# Fitting a helical minibinder to a HotDog domain

How does a small helical protein hold on to a surface made mostly of loops, where oily side chains sit among charged ones? Covering nonpolar groups can pay, but every polar group pulled out of water needs a partner. Our target is an acyl-CoA thioesterase-like N-terminal HotDog domain-containing protein from Alphaproteobacteria, and our binder has 72 residues.

Target sequence: MIQDFLTKLKNRQEFDQSLDISPYAKMMGFRLMREGGELTTVMKFNADLVGSPFPPALHGGTIASLLEMAALMQLIWTIDMTDNSQPFPKTIDVTIDYLRSGKPVDTYARAKVFRRGRRFATLHSEAWQIDQKKPIAAAMLHFQMID

Starting binder: MTEEEREKELEELLKKLNKLLKIKGYSEETVKEIKTLAYKAYGTLTADEDDEEAEKIGEKIYKKVEEAIKNN

The predicted pose of the binder on its target:
Amino acid sequence: MIQDFLTKLKNRQEFDQSLDISPYAKMMGFRLMREGGELTTVMKFNADLVGSPFPPALHGGTIASLLEMAALMQLIWTIDMTDNSQPFPKTIDVTIDYLRSGKPVDTYARAKVFRRGRRFATLHSEAWQIDQKKPIAAAMLHFQMID
Amino acid sequence: MTEEEREKELEELLKKLNKLLKIKGYSEETVKEIKTLAYKAYGTLTADEDDEEAEKIGEKIYKKVEEAIKNN
Repeated sequence: MIQDFLTKLKNRQEFDQSLDISPYAKMMGFRLMREGGELTTVMKFNADLVGSPFPPALHGGTIASLLEMAALMQLIWTIDMTDNSQPFPKTIDVTIDYLRSGKPVDTYARAKVFRRGRRFATLHSEAWQIDQKKPIAAAMLHFQMID
Repeated sequence: MTEEEREKELEELLKKLNKLLKIKGYSEETVKEIKTLAYKAYGTLTADEDDEEAEKIGEKIYKKVEEAIKNN
């Protein structure tokens, strides 16, 4: 359940833990870190994430999932979701720019709320590996808040 | 990670990789570990995209590993 994670965010705790908020996030093995006031989603490298063998590169779909998860986590934190059966915001559109080939190493992503209204939100997400100043991909995401 | 830390990590990765490649008859678990180590070595070597020499060396490592797996 998401409640333990939300409690840590509300209390402004530092943490680094598995992102166990849904069966999908659990299967992907994403981690979530709160460090220095920043929320970072991590995709730990493993060989199953490789999509292209020469030269080895991460599958674009795994990078897309990471970008979306980082945006979702940032949005959930921003709207201060409660533990009372609130549905997650629904992704309604994702536009991704693949800027650099993803190397077979750990990948990090952060997102910022670009615009938020009562029913819709727009977030910008960036992914990087070794140097945050050289992102490998970026996305603009639109969410619908349900309820 | 500093350049010194990356060089030490690379040295350890290559040491483990070379040890595994000497085994005769790879299990599925061993193949996965060899691939993971080769991928990590490639990623560590090519961290600086502007270093063409490192990229060529990394590609050689990966190709050598794939040939070893194919021929085992």

Nothing here is measured; every structure and outcome is a prediction. Each candidate adds swaps to the best design so far, the incumbent, and is compared with it. The first incumbent is the starting binder, which has no reliable placement on the target.

## The face of the second helix

Does T36L+Y39F+K40Y+T46M leave the binder holding the target better or worse? Worse, by prediction. These swaps make the binder's second helix more hydrophobic, yet the candidate finds no convincing pose, so no contacts can explain the loss. The start stays.

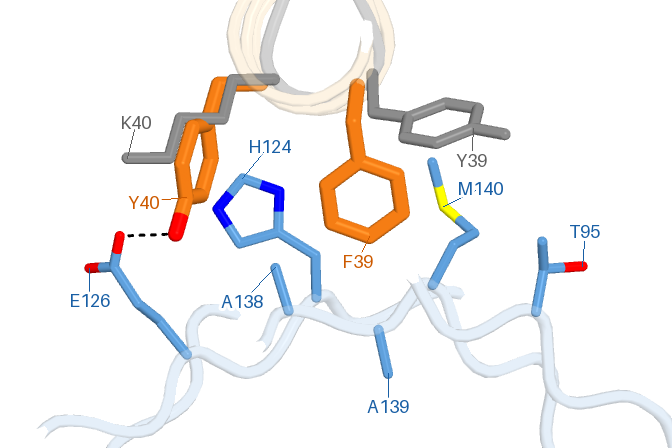
Y39F+K40Y, with the old binder laid onto the new pose, old side chains in gray, new ones in orange, and target residues including H124, E126 and M140 in blue. In every panel, a dashed line is a polar contact in that particular model; the text counts only contacts that most of the models share.

Does T36Y+G43V gain or lose affinity? It is predicted to lose. Both swaps add bulk to the same helix, but the placement remains uncertain, as does the cause. We keep neither.

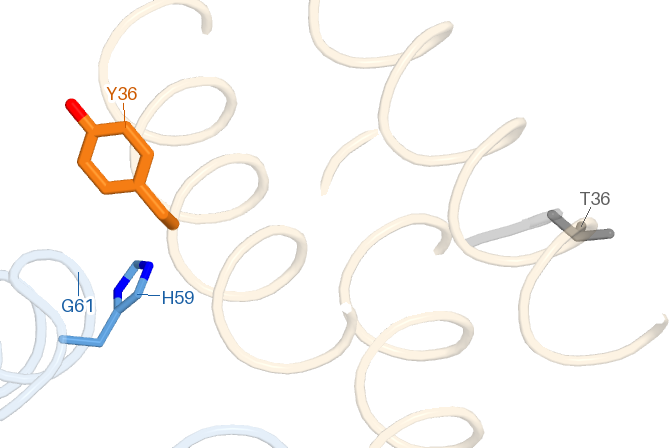
T36Y near target H59 and G61, with the old binder laid onto the new pose.

Is K40E+T44L a tighter or a looser binder? Far tighter, as modelled, and a credible pose appears. Binder L44 rests against target V105, a nonpolar pairing that plausibly suits leucine better than threonine. Binder E40 lies near the like charge of target D106, hardly an obvious advantage. The pair shares the credit and enters the incumbent.

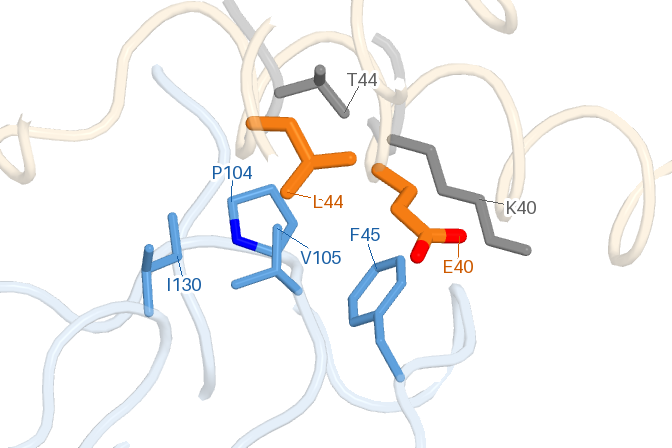
K40E+T44L beside target F45, P104, V105 and I130.

## The proline patch and its surroundings

If we make Y42D+A54P, do we lose affinity? Yes, predicted affinity falls steeply. In the incumbent, binder Y42 lies against target P56 and P104, while binder A54 grazes target I130. Aspartate offers those prolines a charge in place of a ring, and proline may disrupt the third helix. Either could explain why the pose becomes unreliable, and both are dropped.

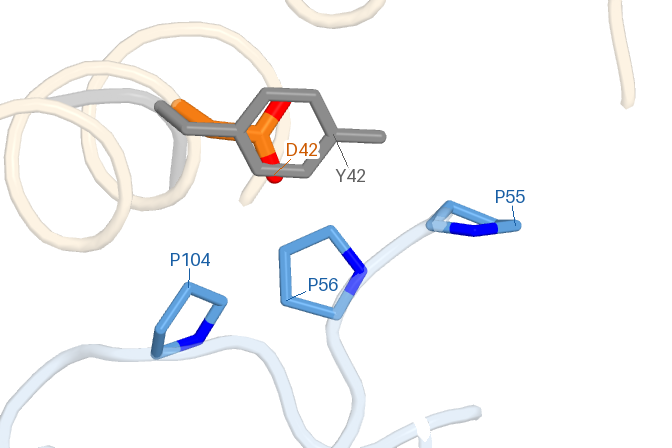
Y42D beside target P55, P56 and P104.

Is there any binding penalty from E29K+E55K? None; the prediction is a bonus. Neither position, in the second and third helices respectively, keeps steady contact with the target before or after. Elsewhere, binder D48 and D50 gain salt bridges to target K134, although binder D51 nears the like-charged target D131. The benefit seems indirect, perhaps through overall charge, and both lysines carry forward.

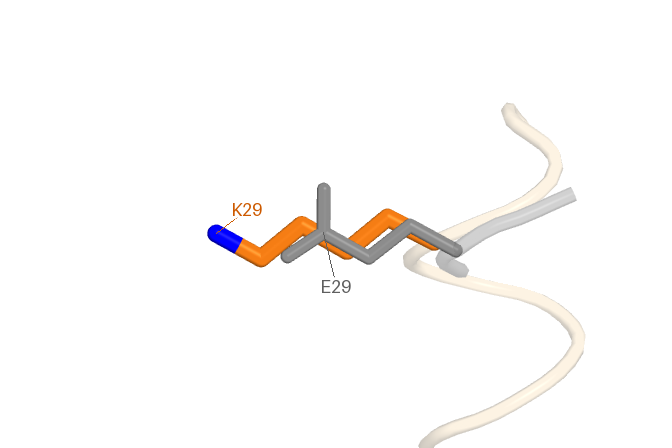
E29K, with no target residue close enough to be drawn.

Can we regard G25N+E40Q as beneficial? No, it is predicted to be very detrimental, and we discard it. Binder G25 is a loop residue with no steady partner, while binder E40 touches target F45 near D106. Removing a repulsion sounds helpful, yet no dependable pose remains, and the contacts do not say why.

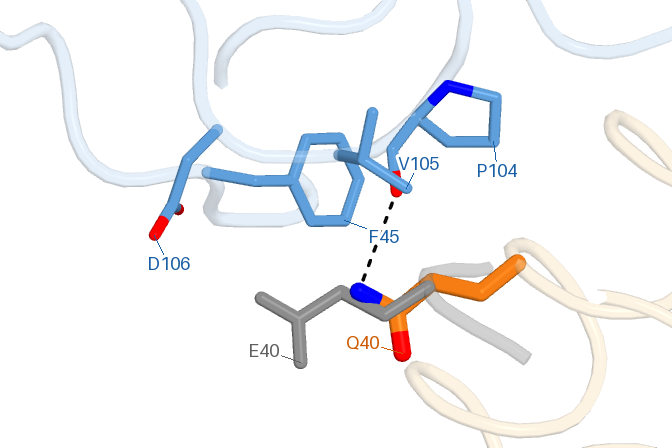
E40Q beside target F45, P104, V105 and D106.

Does E11A+Y42E leave the binder with a firmer or a weaker grip on the target? Much weaker, as computed. Binder E11, in the first helix, had leaned on target P55, and binder Y42 on target P56 and P104. The candidate cannot be placed reliably and is dropped. An acid again seems a poor substitute for a ring against prolines, though E11A may contribute.

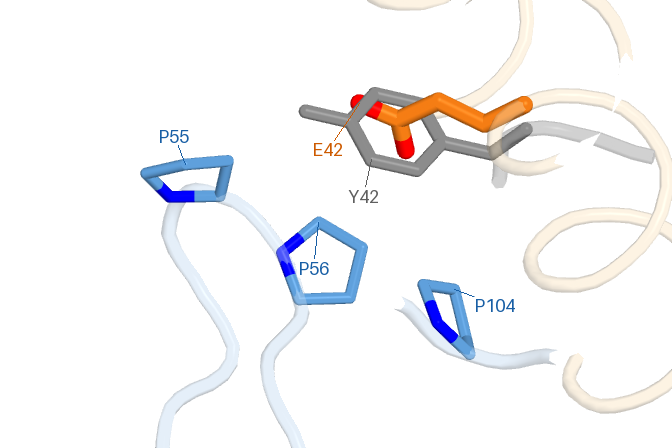
Y42E beside target P55, P56 and P104.

Does Y39V+D48E gain affinity or lose it? It loses heavily in the prediction, so the incumbent stands. Binder Y39 had spanned target F45, A47, V50, P56 and P104, and binder loop residue D48 had paired with target K134. Now the pose is uncertain. Short, β-branched valine may fill that patch poorly, or the longer acid may misplace the salt bridge.

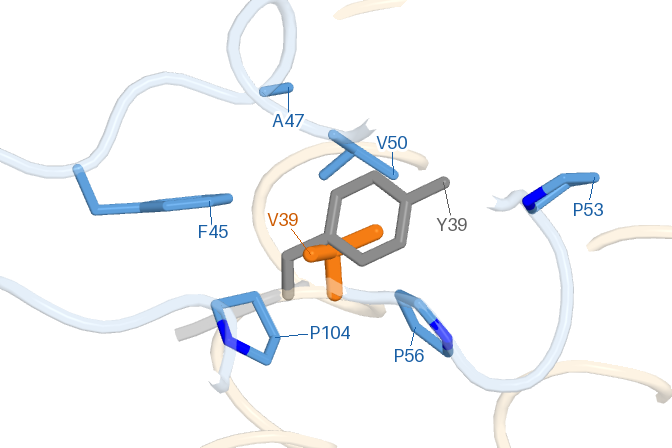
Y39V among target F45, A47, V50, P56 and P104.

Is K15F+A47P tighter or looser than the incumbent? Looser, by prediction, and it is set aside. Binder K15 had touched target F54, whereas phenylalanine finds no lasting partner. Binder position 47 still skims target K103 and I130, though proline may strain its helix. Binder M1 gains a backbone hydrogen bond to target I130, but binder E11, L14 and Y42 lose target P55, P56 and P104, respectively.

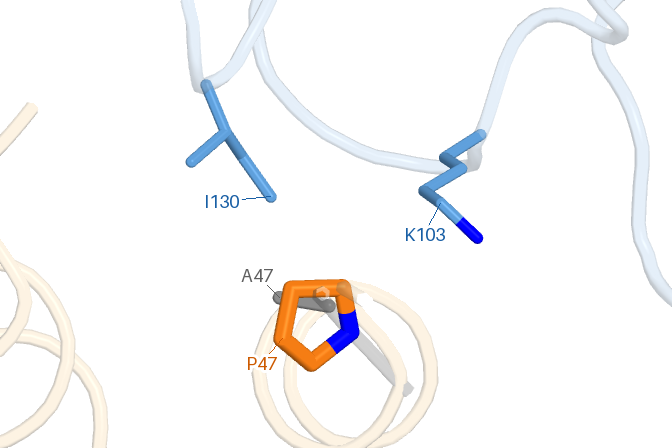
A47P beside target K103 and I130.

Do we lose affinity with Y42F+G43A? Yes, computed affinity drops sharply, and neither swap stays. The binder's ring at 42 shifts from target P56 and P104 to P55 and P56. Binder A43 presses on target P104, which glycine only brushed, and binder T46 loses its backbone hydrogen bond to target K103. Even a methyl group may crowd this close approach, though the missing hydroxyl could also matter.

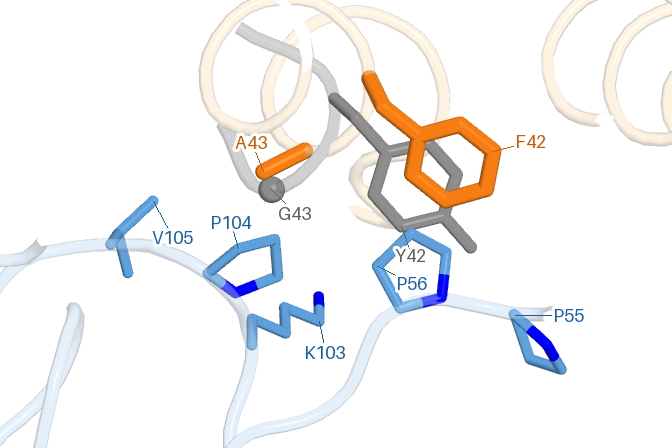
Y42F+G43A beside target P55, P56, K103, P104 and V105.

Does Y39L+G43M carry a binding penalty? Yes, a large predicted one, and the incumbent holds. Binder Y39 had covered the patch around target F45, with binder G43 just reaching the target's K103 to V105 stretch. No trustworthy pose survives. Crowding at 43 would fit the losses with valine and alanine there, but this pair cannot separate its swaps.

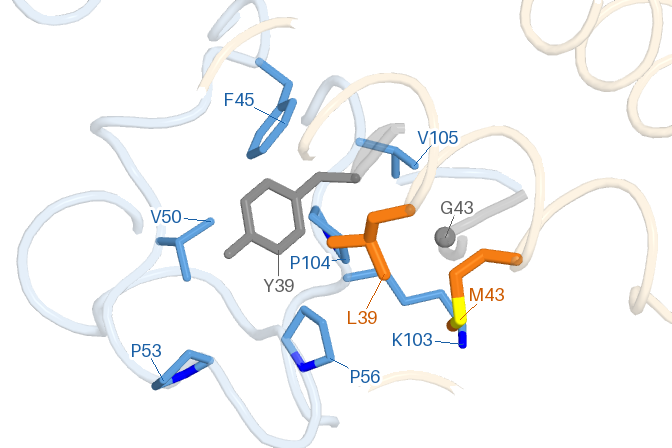
Y39L+G43M near target F45, P56, K103 and P104, with the variant laid onto the earlier design's pose.

## The flanking helices and the polar rim

Does E7K+K16E+Y62L+E66D count as beneficial? Yes, predicted binding improves, and all four join the incumbent. None of the old residues had steady target contact, and among the new ones only L62, in the third helix, does, meeting target P56. Binder M1 gains a backbone hydrogen bond to target I130 and binder Y42 reaches target P55, while first-helix contacts with target F54, P55 and P56 go. Leucine against proline is sensible chemistry, but the gain belongs to the set.

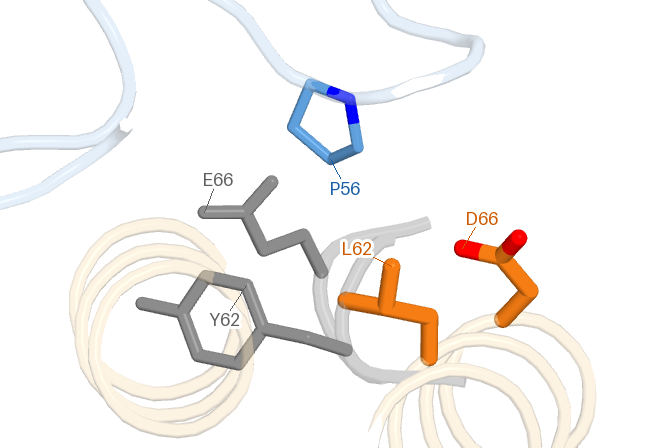
Y62L+E66D with target P56, the old binder laid onto the new pose.

Is binding better or worse with T36I+Y39M? Far worse, as modelled, so we keep neither. Binder T36 had touched target F45 and N46 and hydrogen-bonded to the backbone of target A47. Isoleucine, lacking a hydroxyl, simply rests on that alanine. Binder M39 retains only target P56 and P104, and binder K32 loses target N46 and its salt bridge to target D48. Losing these polar links is a likely part of the cost.

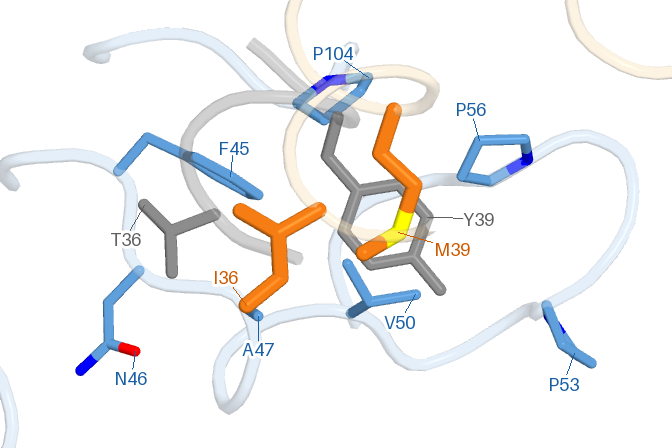
T36I+Y39M among target F45, N46, A47, P56 and P104.

Is affinity gained or lost with E40Q+I57E? Much is lost, the prediction says, and the candidate goes. Binder Q40 keeps target F45 and adds a hydrogen bond to the backbone of target P104. Third-helix position 57, previously without a steady partner, now sets an acid against nonpolar target I130. The pose shifts, costing binder M1 its backbone bond and binder K32 its packing against target N46 and D48. An attractive local bond can accompany a poorer overall fit.

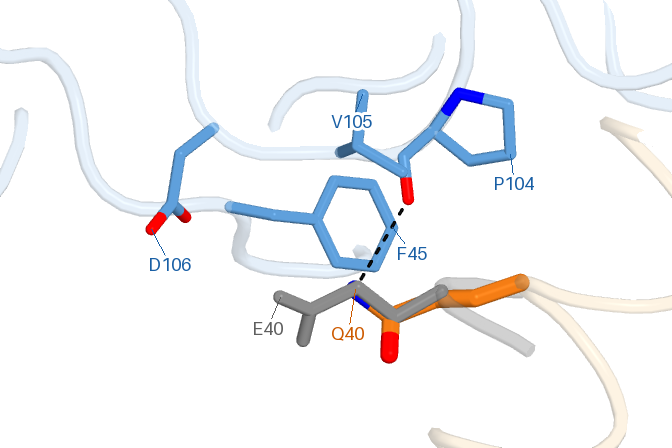
E40Q with target F45, P104, V105 and D106.

## The central patch and its edges

Is G25N+Y39L a tighter or a looser binder? Tighter, by prediction, and it becomes the incumbent. Binder loop position 25 still has no steady contact. Binder L39 gives up target V50 but keeps F45, A47, P56 and P104, while binder Y42 trades target P55 for P104. This patch apparently needs no aromatic ring at 39. Both swaps appeared in earlier losers, which turns suspicion toward their partners, E40Q and G43M, although the background has since changed.

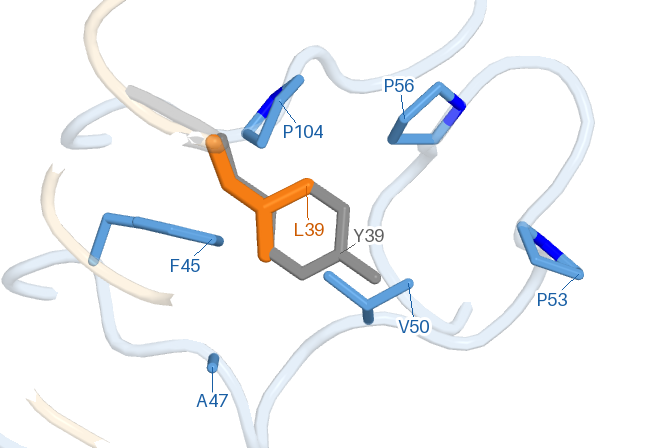
Y39L among target F45, A47, V50, P56 and P104.

If we make K32R+L62F, does affinity fall? Yes, the computed fall is large, and both are dropped. Binder K32 had lain against target N46 and formed a salt bridge with target D48. Arginine keeps the charge but only grazes target A47 and D48, suggesting that geometry matters too. Binder F62 still meets target P56, and binder Y42 loses target P104. New contacts, including a salt bridge from binder E49 to target K103, do not compensate.

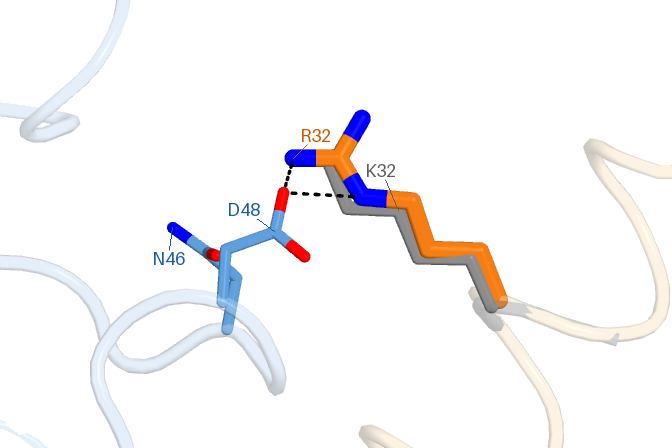
K32R beside target N46 and D48.

Any penalty from L39I+Y42H? Yes, a severe one is predicted, and the incumbent remains. Binder L39 and Y42 had jointly covered target P56 and P104, and the candidate has no secure placement. Isoleucine's β-branch may fit poorly, as valine's may have, or the smaller, more polar histidine may cover the prolines less well.

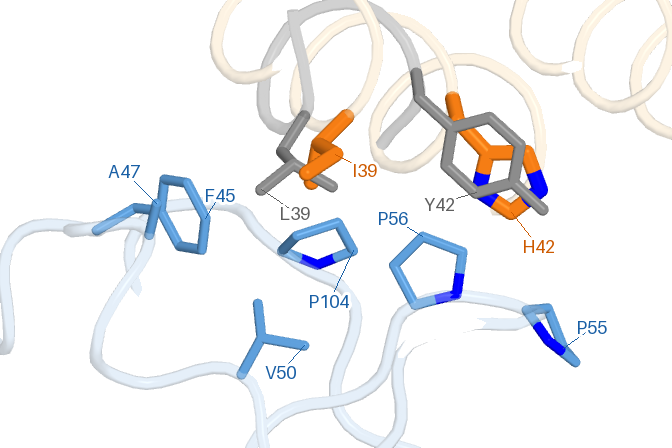
L39I+Y42H among target F45, A47, P55, P56 and P104.

Can K35L+L62M be called beneficial? No, it is modelled as detrimental and is not kept. Binder position 35, in the second helix, just brushes target A47 with either side chain. Binder M62 loses leucine's contact with target P56, and binder Y42 loses target P104. Thinner coverage of the prolines is a plausible cause.

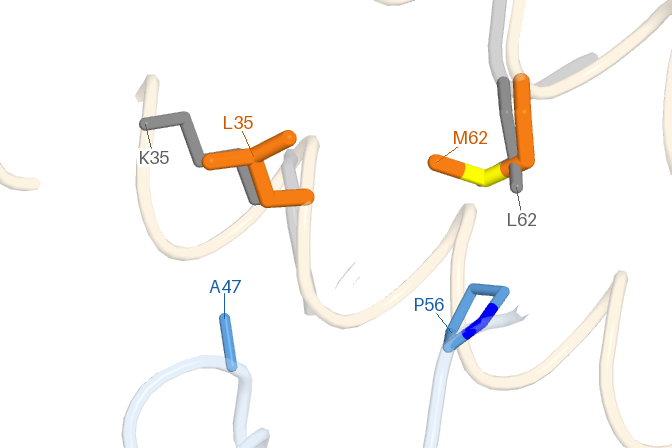
K35L+L62M beside target A47 and P56.

## The whole interface

The best design is the G25N+Y39L candidate, predicted to bind far better than the start and with a confidently modelled interface. Altogether it carries E7K+K16E+G25N+E29K+Y39L+K40E+T44L+E55K+Y62L+E66D.

Final binder: MTEEERKKELEELLKELNKLLKIKNYSEKTVKEIKTLALEAYGLLTADEDDEEAKKIGEKILKKVDEAIKNN

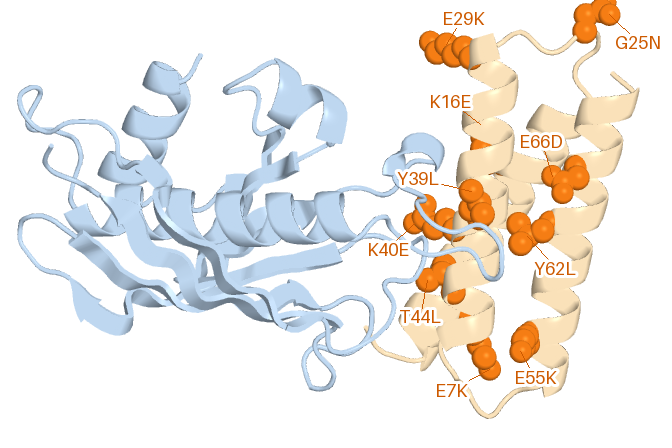
The final complex, with the target pale blue, the binder pale orange and side chains that differ from the start as orange spheres.

So what does this target want? Since swaps always came in groups, each preference is an inference. The predictions favor a second helix offering well-shaped nonpolar side chains: leucine at 39 against target F45, A47, P56 and P104, tyrosine at 42 across those prolines, and leucine at 44 on target V105. A third-helix leucine at 62 adds cover for target P56.

Around that center, they favor binder K32 paired with target D48, binder T36 bonded to the backbone of target A47, and backbone hydrogen bonds from binder M1 and T46 to target I130 and K103, respectively. They also favor keeping binder G43, where the chains run close, and binder E40, which touches target V105 and stays despite the nearby target D106.

They disfavor candidates that put a side chain at 43, replace Y42, place valine or isoleucine at 39, or insert proline into a helix. Even conservative-looking swaps such as K32R and E40Q accompany large predicted losses, so similar chemistry alone is no assurance of a similar fit.